The starting design is a 78-residue minibinder that lays its second and third helices against a helix-turn-helix transcriptional regulator from Natranaeroarchaeum. All structures and binding effects here are computed predictions rather than laboratory measurements.

Target sequence: MSQVGHHAPLPEGITSPRAKLVYLHIAVSGGASVQELEQTLRMSKLALFGVLDSLESAGFISQVDHRYTCKT

Starting binder: SERVRRRFEEIIKDEPGLEVLRFAYRAYKGGLKSVDLFRLFLEAFRDVRKERLEENPGSEEDREIIEYIEEVLEELDQ

Here is the predicted structure of the unmutated complex.
Amino acid sequence: MSQVGHHAPLPEGITSPRAKLVYLHIAVSGGASVQELEQTLRMSKLALFGVLDSLESAGFISQVDHRYTCKT
Amino acid sequence: SERVRRRFEEIIKDEPGLEVLRFAYRAYKGGLKSVDLFRLFLEAFRDVRKERLEENPGSEEDREIIEYIEEVLEELDQ
Repeated sequence: MSQVGHHAPLPEGITSPRAKLVYLHIAVSGGASVQELEQTLRMSKLALFGVLDSLESAGFISQVDHRYTCKT
Repeated sequence: SERVRRRFEEIIKDEPGLEVLRFAYRAYKGGLKSVDLFRLFLEAFRDVRKERLEENPGSEEDREIIEYIEEVLEELDQ
């Protein structure tokens, strides 16, 4: 089996499909700004901020210098 | 994986609204992430489109994209 990621790629607490896409985009990119997420995922900023706030409050991501990254 | 790559490239190159799939494919093709992560991307995107289809059941676009993604997922399992 080739290297299948170094850890579970998607936390079980992330259930909505849009939240999954946001998290996975950040994980794959190593970090993303709101503008990058908006353009790639075609989500409005209002919807995106809601998802980002939820993911951050649950401890799955953090924000540093206007970029979101996944917490290990 | 060459068969999946070729079909994926043919379908997404000219289709608007598939930017997230192109992003995921580039990450997968570049060797930065595993096929399992690519699978999770496809599953999440499919589910977003299923939610859109529930809101607009007449959307042939969403139906076709869902069907295509399910074919790709099946091929990844082979």

Binder helix 3 follows the target helix that runs through Pro17, Arg18, Leu21, Leu24, His25 and Val28. The binder's Leu37, Phe41, Ala44, Phe45 and Val48 give it a nonpolar face, with Asp47 beside the target's Pro17 and Glu51 forming a salt bridge to Arg18. The binder's Leu40 reaches the target's Pro9 and Leu10. On binder helix 2, Glu19, Val20 and Phe23 meet the target near Arg42, Leu41 and His25, respectively.

Every edit below is to the binder, and each design is compared with the current lead, initially this starting design.

## Design 1: V20E and F23E

With V20E and F23E, predicted binding weakens sharply. In the lead, the binder's Val20 rests on the target's Leu41 and makes a backbone hydrogen bond to Thr40, while Phe23 covers the target's His25, Val28 and Ser29. The variant cannot be placed with confidence. Two carboxylates probably suit these surfaces poorly, since burying a charge means stripping away its water.

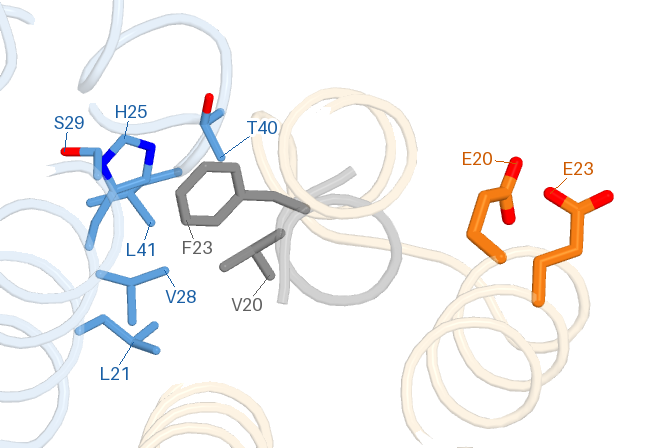
V20E and F23E laid onto the earlier pose near the target's His25, Val28, Thr40 and Leu41, with old side chains gray, new ones orange and target residues blue. Dashes in these pictures mark polar contacts in a single prediction; the description keeps to bonds found in a majority of the models.

## Design 2: A44I and D47I

A44I with D47I is expected to make a much worse binder. On helix 3, Ala44 touches the target's Leu21 and Asp47 lies against its Pro17. Isoleucine is nonpolar like both partners, yet no reliable pose emerges. Crowding or the loss of aspartate's charge could be responsible, and the two edits cannot be separated.

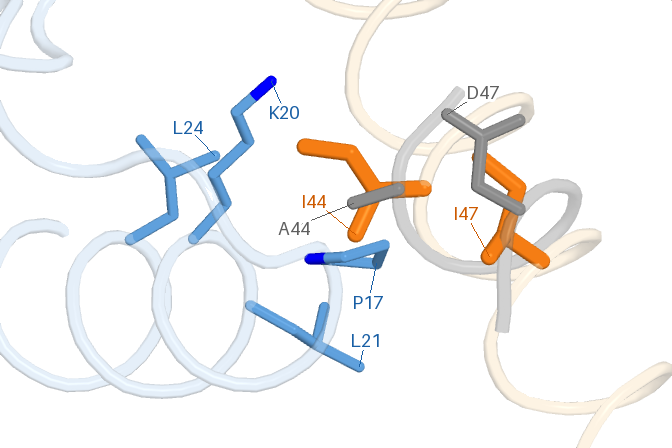
A44I and D47I beside the target's Pro17, Lys20, Leu21 and Leu24.

## Design 3: F45Y and E51R

The computed effect of F45Y and E51R is strongly unfavorable. The binder's Phe45 packs against the target's Leu21, and Glu51 pairs with its Arg18. The edits add a hydroxyl near a nonpolar contact and put a positive charge opposite another. Either could plausibly cost binding, but the variant's placement is too uncertain to show new contacts.

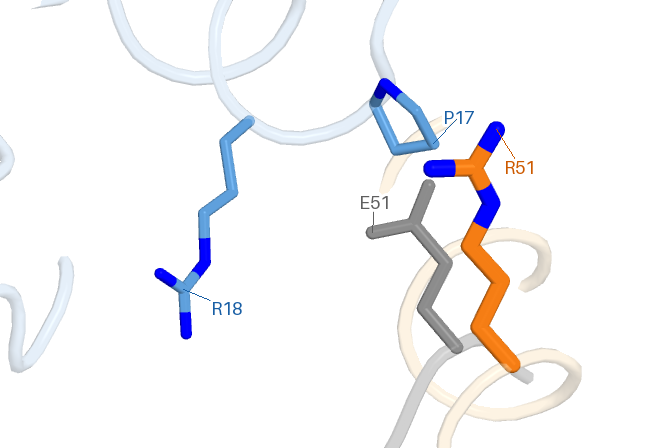
E51R beside the target's Pro17 and Arg18.

## Design 4: L40D and A44D

L40D and A44D lower predicted binding far below the lead's. These positions lie one turn apart on helix 3, facing the target's Pro9 and Leu10 and its Leu21, respectively. No dependable pose is found. The likely difficulty is that hydrocarbon side chains offer the two aspartates nothing to replace their hydrogen bonds with water.

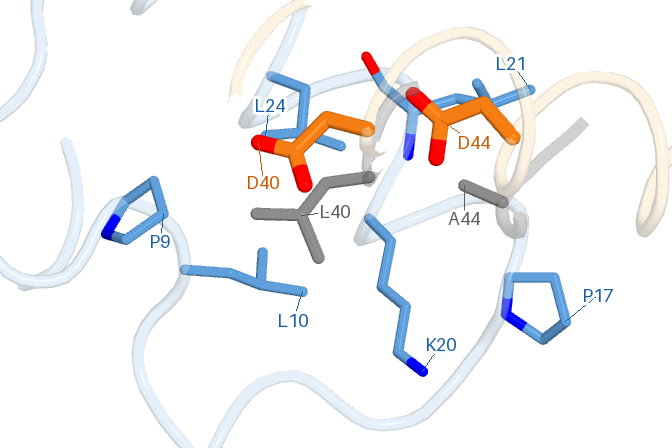
L40D and A44D laid onto the earlier pose near the target's Pro9, Leu10 and Leu21.

## Design 5: E19F and L40E

E19F plus L40E gives what is predicted to be a far poorer binder. Phenylalanine cannot keep Glu19's salt bridge to the target's Arg42, and glutamate brings charge to the target's Pro9 and Leu10. Again the pose is unresolved. Both acids tried at position 40 accompany large losses, suggesting a nonpolar preference, though neither is tested alone.

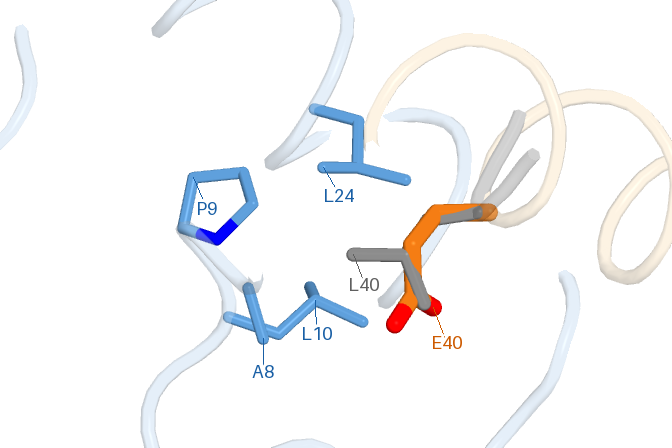
L40E near the target's Pro9, Leu10 and Leu24.

## Design 6: K33N and L37T

K33N and L37T have a strongly favorable predicted effect. The binder's Lys33, in the loop before helix 3, and Leu37, within that helix, both start against the target's Val28. Asn33 keeps that contact, while Thr37 only brushes the target's His7, Ala8 and Val28. Shorter polar side chains may let this end settle more comfortably, but the contacts do not explain so large a gain. This design becomes the current lead, and both edits carry forward.

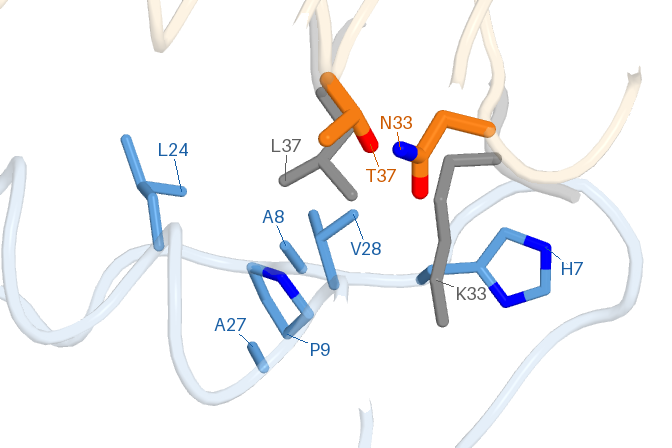
K33N and L37T near the target's His7, Ala8 and Val28.

## Design 7: Y28L and A44V

With Y28L and A44V, modelled binding improves greatly. The binder's Tyr28, on helix 2, has no stable target contact, whereas Leu28 packs against the target's His25 and Val28. Val44 keeps the contacts that Ala44 makes in the lead, with the target's Lys20 and Leu21, and adds a little nonpolar bulk.

The pose also moves. The binder's Phe23 gains the target's Gln39 and Thr40, and Ala27 gains Thr40, while Glu19 leaves Thr40 and Val20 leaves Thr40 and Leu41. The benefit may come from this reseating of helix 2 as much as from either side chain. This design takes over as the current lead, carrying all four edits forward.

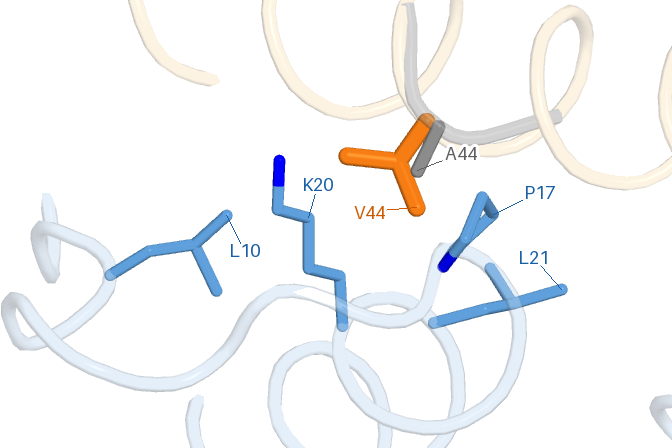
A44V among the target's Leu10, Pro17, Lys20 and Leu21.

## Design 8: A27T and L28F

A27T with L28F is expected to bind much less well. The binder's Ala27 sits on the target's Thr40, but Thr27 merely grazes the target's Val28. Phe28 loses leucine's hold on the target's His25 and Val28. The binder shifts, Phe23 leaves Gln39 and Thr40, and Val20 returns to Thr40 and Leu41. These larger side chains appear not to fit the lead's arrangement.

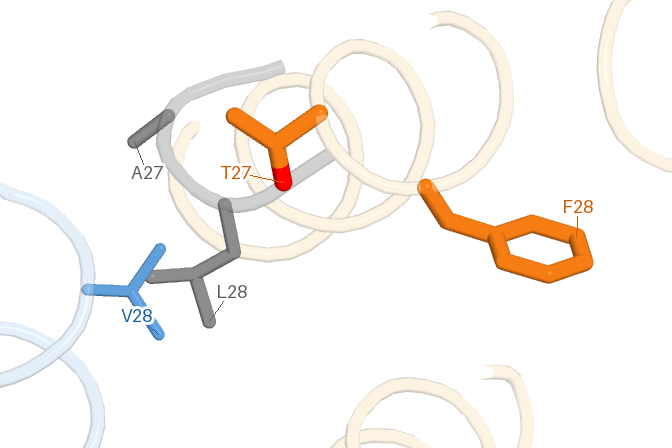
A27T and L28F near the target's Val28, with the old binder laid onto the new pose.

## Design 9: A24V and R49F

The modelled effect of A24V and R49F is heavily unfavorable. On helix 2, Ala24 only skims the target's Thr40, while Val24 packs on Thr40 and Leu41. The binder's Val20 also gains the target's Arg42. On helix 3, Phe49 loses arginine's faint contact with Leu41. The contacts leave the drop unexplained, and show that more packing need not improve a prediction.

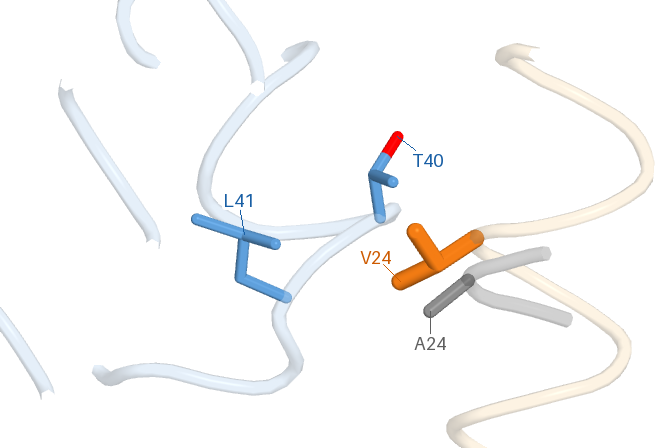
A24V beside the target's Thr40 and Leu41.

## Design 10: V44M and D47Y

V44M and D47Y weaken computed binding severely. The binder's Val44 fits against the target's Lys20 and Leu21, with Asp47 on Pro17. Both replacements are larger, and no trustworthy pose results. As in design 2, crowding along helix 3 is plausible, but both designs also remove Asp47, so a size limit at position 44 remains an inference.

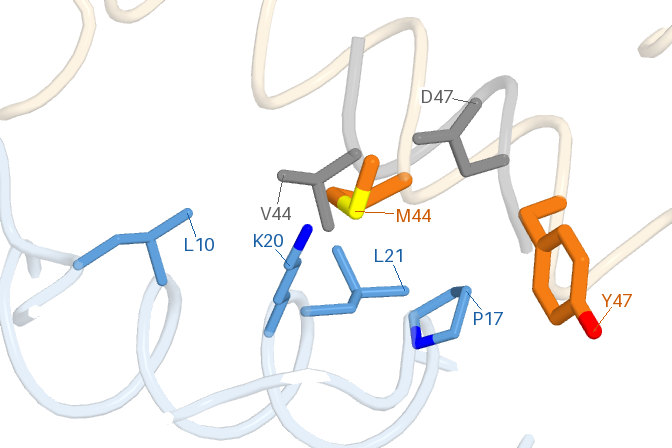
V44M and D47Y near the target's Pro17, Lys20 and Leu21.

## Design 11: L28N and R52Y

L28N with R52Y is predicted to be a much weaker binder. Asn28 loses leucine's packing on the target's His25 and Val28. On helix 3, Tyr52 lies against the target's Arg18, which Arg52 hardly reaches. The pose changes, and the binder's Phe23 and Ala27 leave Thr40. A small polar amide probably cannot supply the fit that leucine provides.

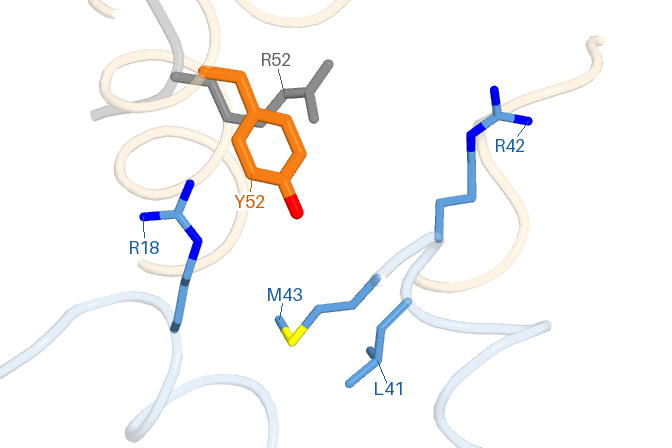
R52Y near the target's Arg18, Leu41 and Arg42.

## Design 12: F23E and G31V

F23E and G31V have a strongly unfavorable computed effect. Glu23 trades the ring's packing on the target's Gln39 and Thr40 for a salt bridge with Arg42. At the end of helix 2, Val31 packs on the target's Val28 and Ser29, where glycine scarcely meets Val28. An exposed salt bridge may be poor compensation for aromatic packing, and valine may strain a backbone suited to glycine.

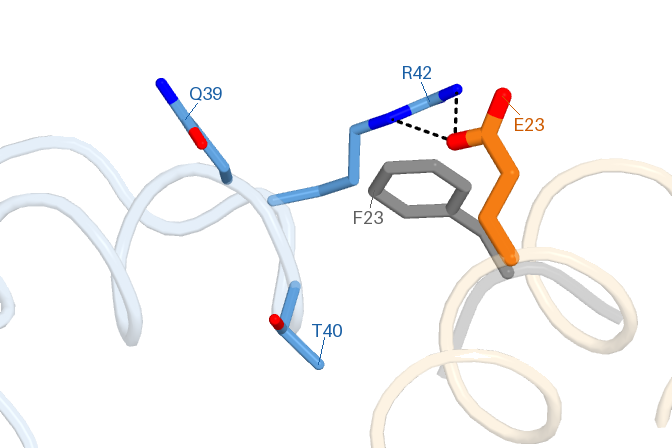
F23E beside the target's Gln39, Thr40 and Arg42.

## Design 13: A24Y and R52F

With A24Y and R52F, predicted binding falls steeply. Unlike alanine, which lies just within reach of the target's Thr40, Tyr24 hydrogen-bonds to the target's His25 and packs on Val28. Phe52 gains packing on Arg18. However, the binder moves, and its Phe23 and Ala27 lose Thr40. Both enlargements of Ala24 accompany large losses, so a small residue may suit it best.

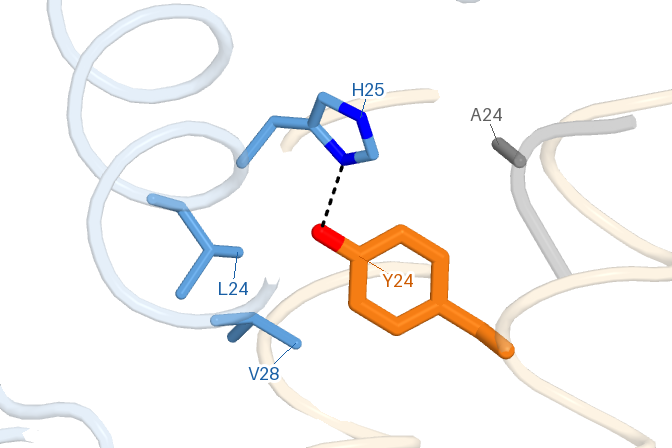
A24Y near the target's Leu24, His25 and Val28, with the old binder laid onto the new pose.

## Design 14: L32F and V48I

L32F plus V48I is expected to give a far worse binder. In the binder's loop, Phe32 stays peripheral like leucine, grazing the target's His6 and Val28. Ile48 keeps all of valine's partners, the target's Pro17, Arg18 and Leu21. Yet the pose shifts, separating the binder's Phe23 from Gln39, Ala27 from Thr40 and Leu28 from His25. Added bulk at either site may disturb helix 2 from a distance.

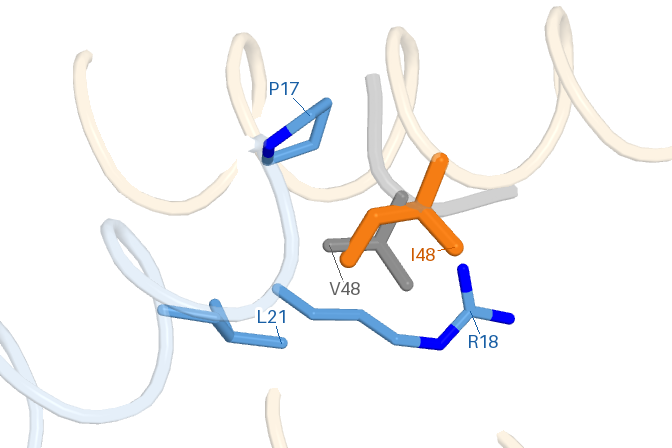
V48I against the target's Pro17, Arg18 and Leu21.

## Design 15: F45Y and V48A

The predicted effect of F45Y and V48A is markedly unfavorable. Tyr45 still packs on the target's Leu21, but Ala48 keeps only Pro17, giving up Arg18 and Leu21. The binder shifts, and its Phe23 and Ala27 lose Gln39 and Thr40, respectively. Alanine probably underfills valine's space, although tyrosine's hydroxyl may also contribute.

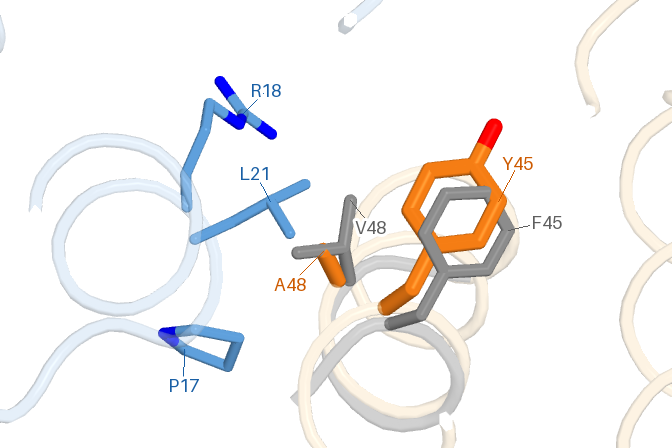
F45Y and V48A near the target's Pro17, Arg18 and Leu21.

## Design 16: D47F and R52D

D47F and R52D leave modelled binding far weaker than the lead's. Locally they look reasonable: Phe47 keeps aspartate's contact with the target's Pro17, and Asp52 forms a salt bridge with Arg18 in place of arginine's glancing contact. But the pose moves, and the binder's Phe23, Ala27 and Leu28 lose Gln39, Thr40 and His25, respectively. Those losses may outweigh the new charge pair.

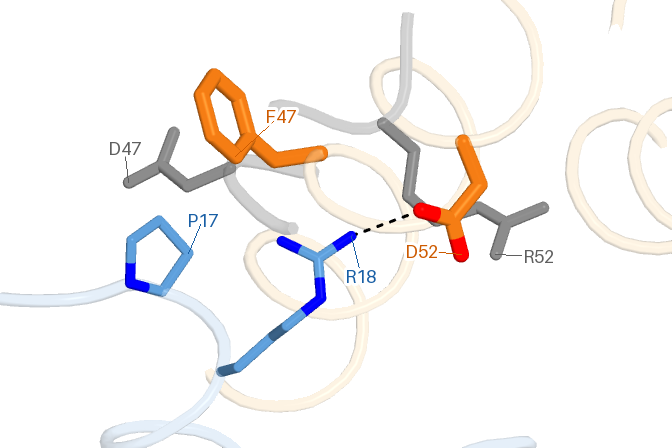
D47F and R52D beside the target's Pro17 and Arg18.

## Design 17: L32E and E55I

L32E with E55I is predicted to bind much more poorly. In the loop, Glu32 exchanges a faint contact with the target's Val28 for one with His6. On helix 3, Ile55 loses glutamate's salt bridge to the target's Arg18 and finds no lasting partner. Helix 2 sheds the same contacts as in design 16. The missing salt bridge is a plausible contributor.

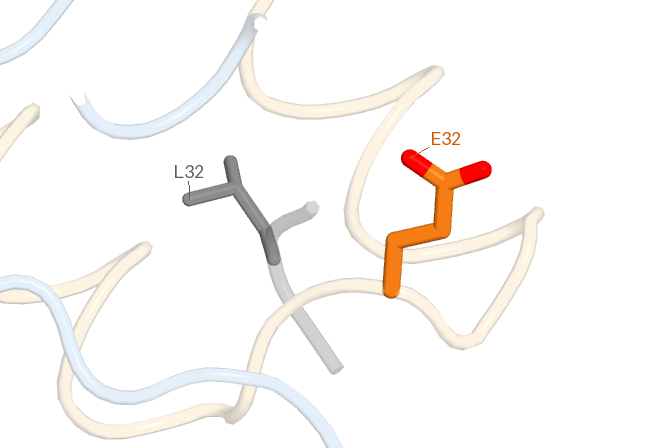
L32E, with the old binder laid onto the new pose and no target residue close enough to draw.

## Design 18: L28V and V48A

L28V and V48A have a deeply unfavorable computed effect. Valine at binder position 28 makes no stable contact, losing the target's His25 and Val28. Ala48 retains Pro17 and Leu21 but loses Arg18. The pose shifts, taking the binder's Phe23 off Gln39, Ala27 off Thr40 and Glu51 off Pro17. Both side chains are probably too short to maintain the lead's fit.

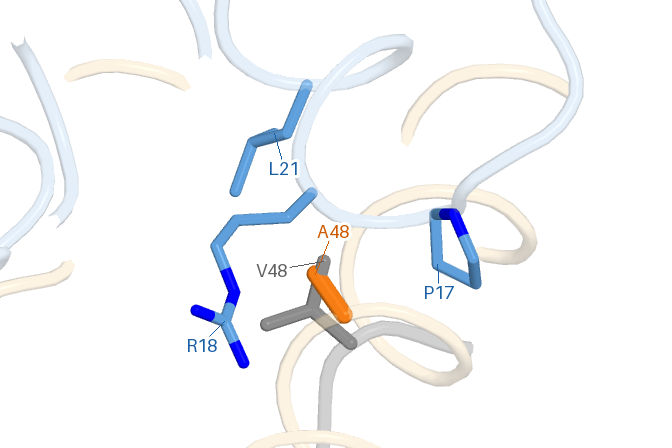
V48A near the target's Pro17, Arg18 and Leu21.

## The overall best design

Design 7 is the best overall. It combines Y28L, K33N, L37T and A44V, has a confidently modelled interface, and is predicted to bind far better than the start.

Final binder: SERVRRRFEEIIKDEPGLEVLRFAYRALKGGLNSVDTFRLFLEVFRDVRKERLEENPGSEEDREIIEYIEEVLEELDQ

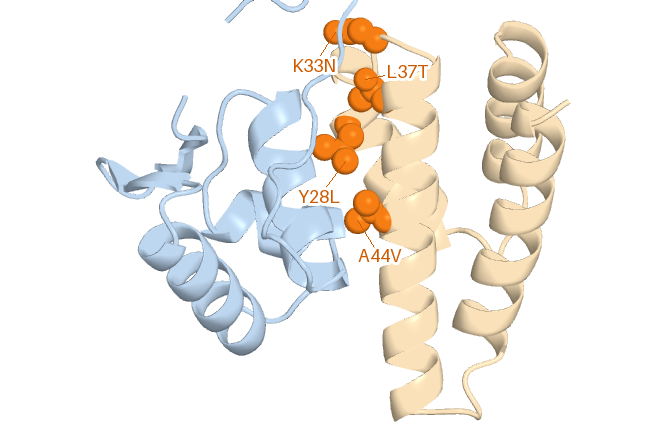
The whole final complex, with the target pale blue, the binder pale orange and side chains that differ from the start as orange spheres.

## What this target wants

Because the edits come in pairs, preferences at single positions are inferences. On binder helix 3, the predictions favor a closely fitted nonpolar face: Leu40 on the target's Leu10 and Leu24, Phe41 on Leu24, Val44 on Lys20 and Leu21, Phe45 on Leu21, and Val48 on Pro17, Arg18 and Leu21. They favor acids along its edge, with Asp47 beside the target's Pro17 and both Glu51 and Glu55 paired with Arg18. At its beginning they favor short polar residues, Asn33 in the preceding loop and Thr37 against the target's His7.

On helix 2, they favor Glu19 opposite the target's Arg42, aromatic Phe23 on Gln39 and Thr40, and alanines at 24 and 27. At binder position 28, only leucine, among the residues tried, packs steadily on the target's His25 and Val28.

The predictions argue against acids at binder positions 23, 40 and 44, large nonpolar replacements for Asp47, resizing Val48, and removing the acids that face Arg18. They also disfavor gaining a local contact while helix 2 slips from its seat on the target's His25, Gln39 and Thr40.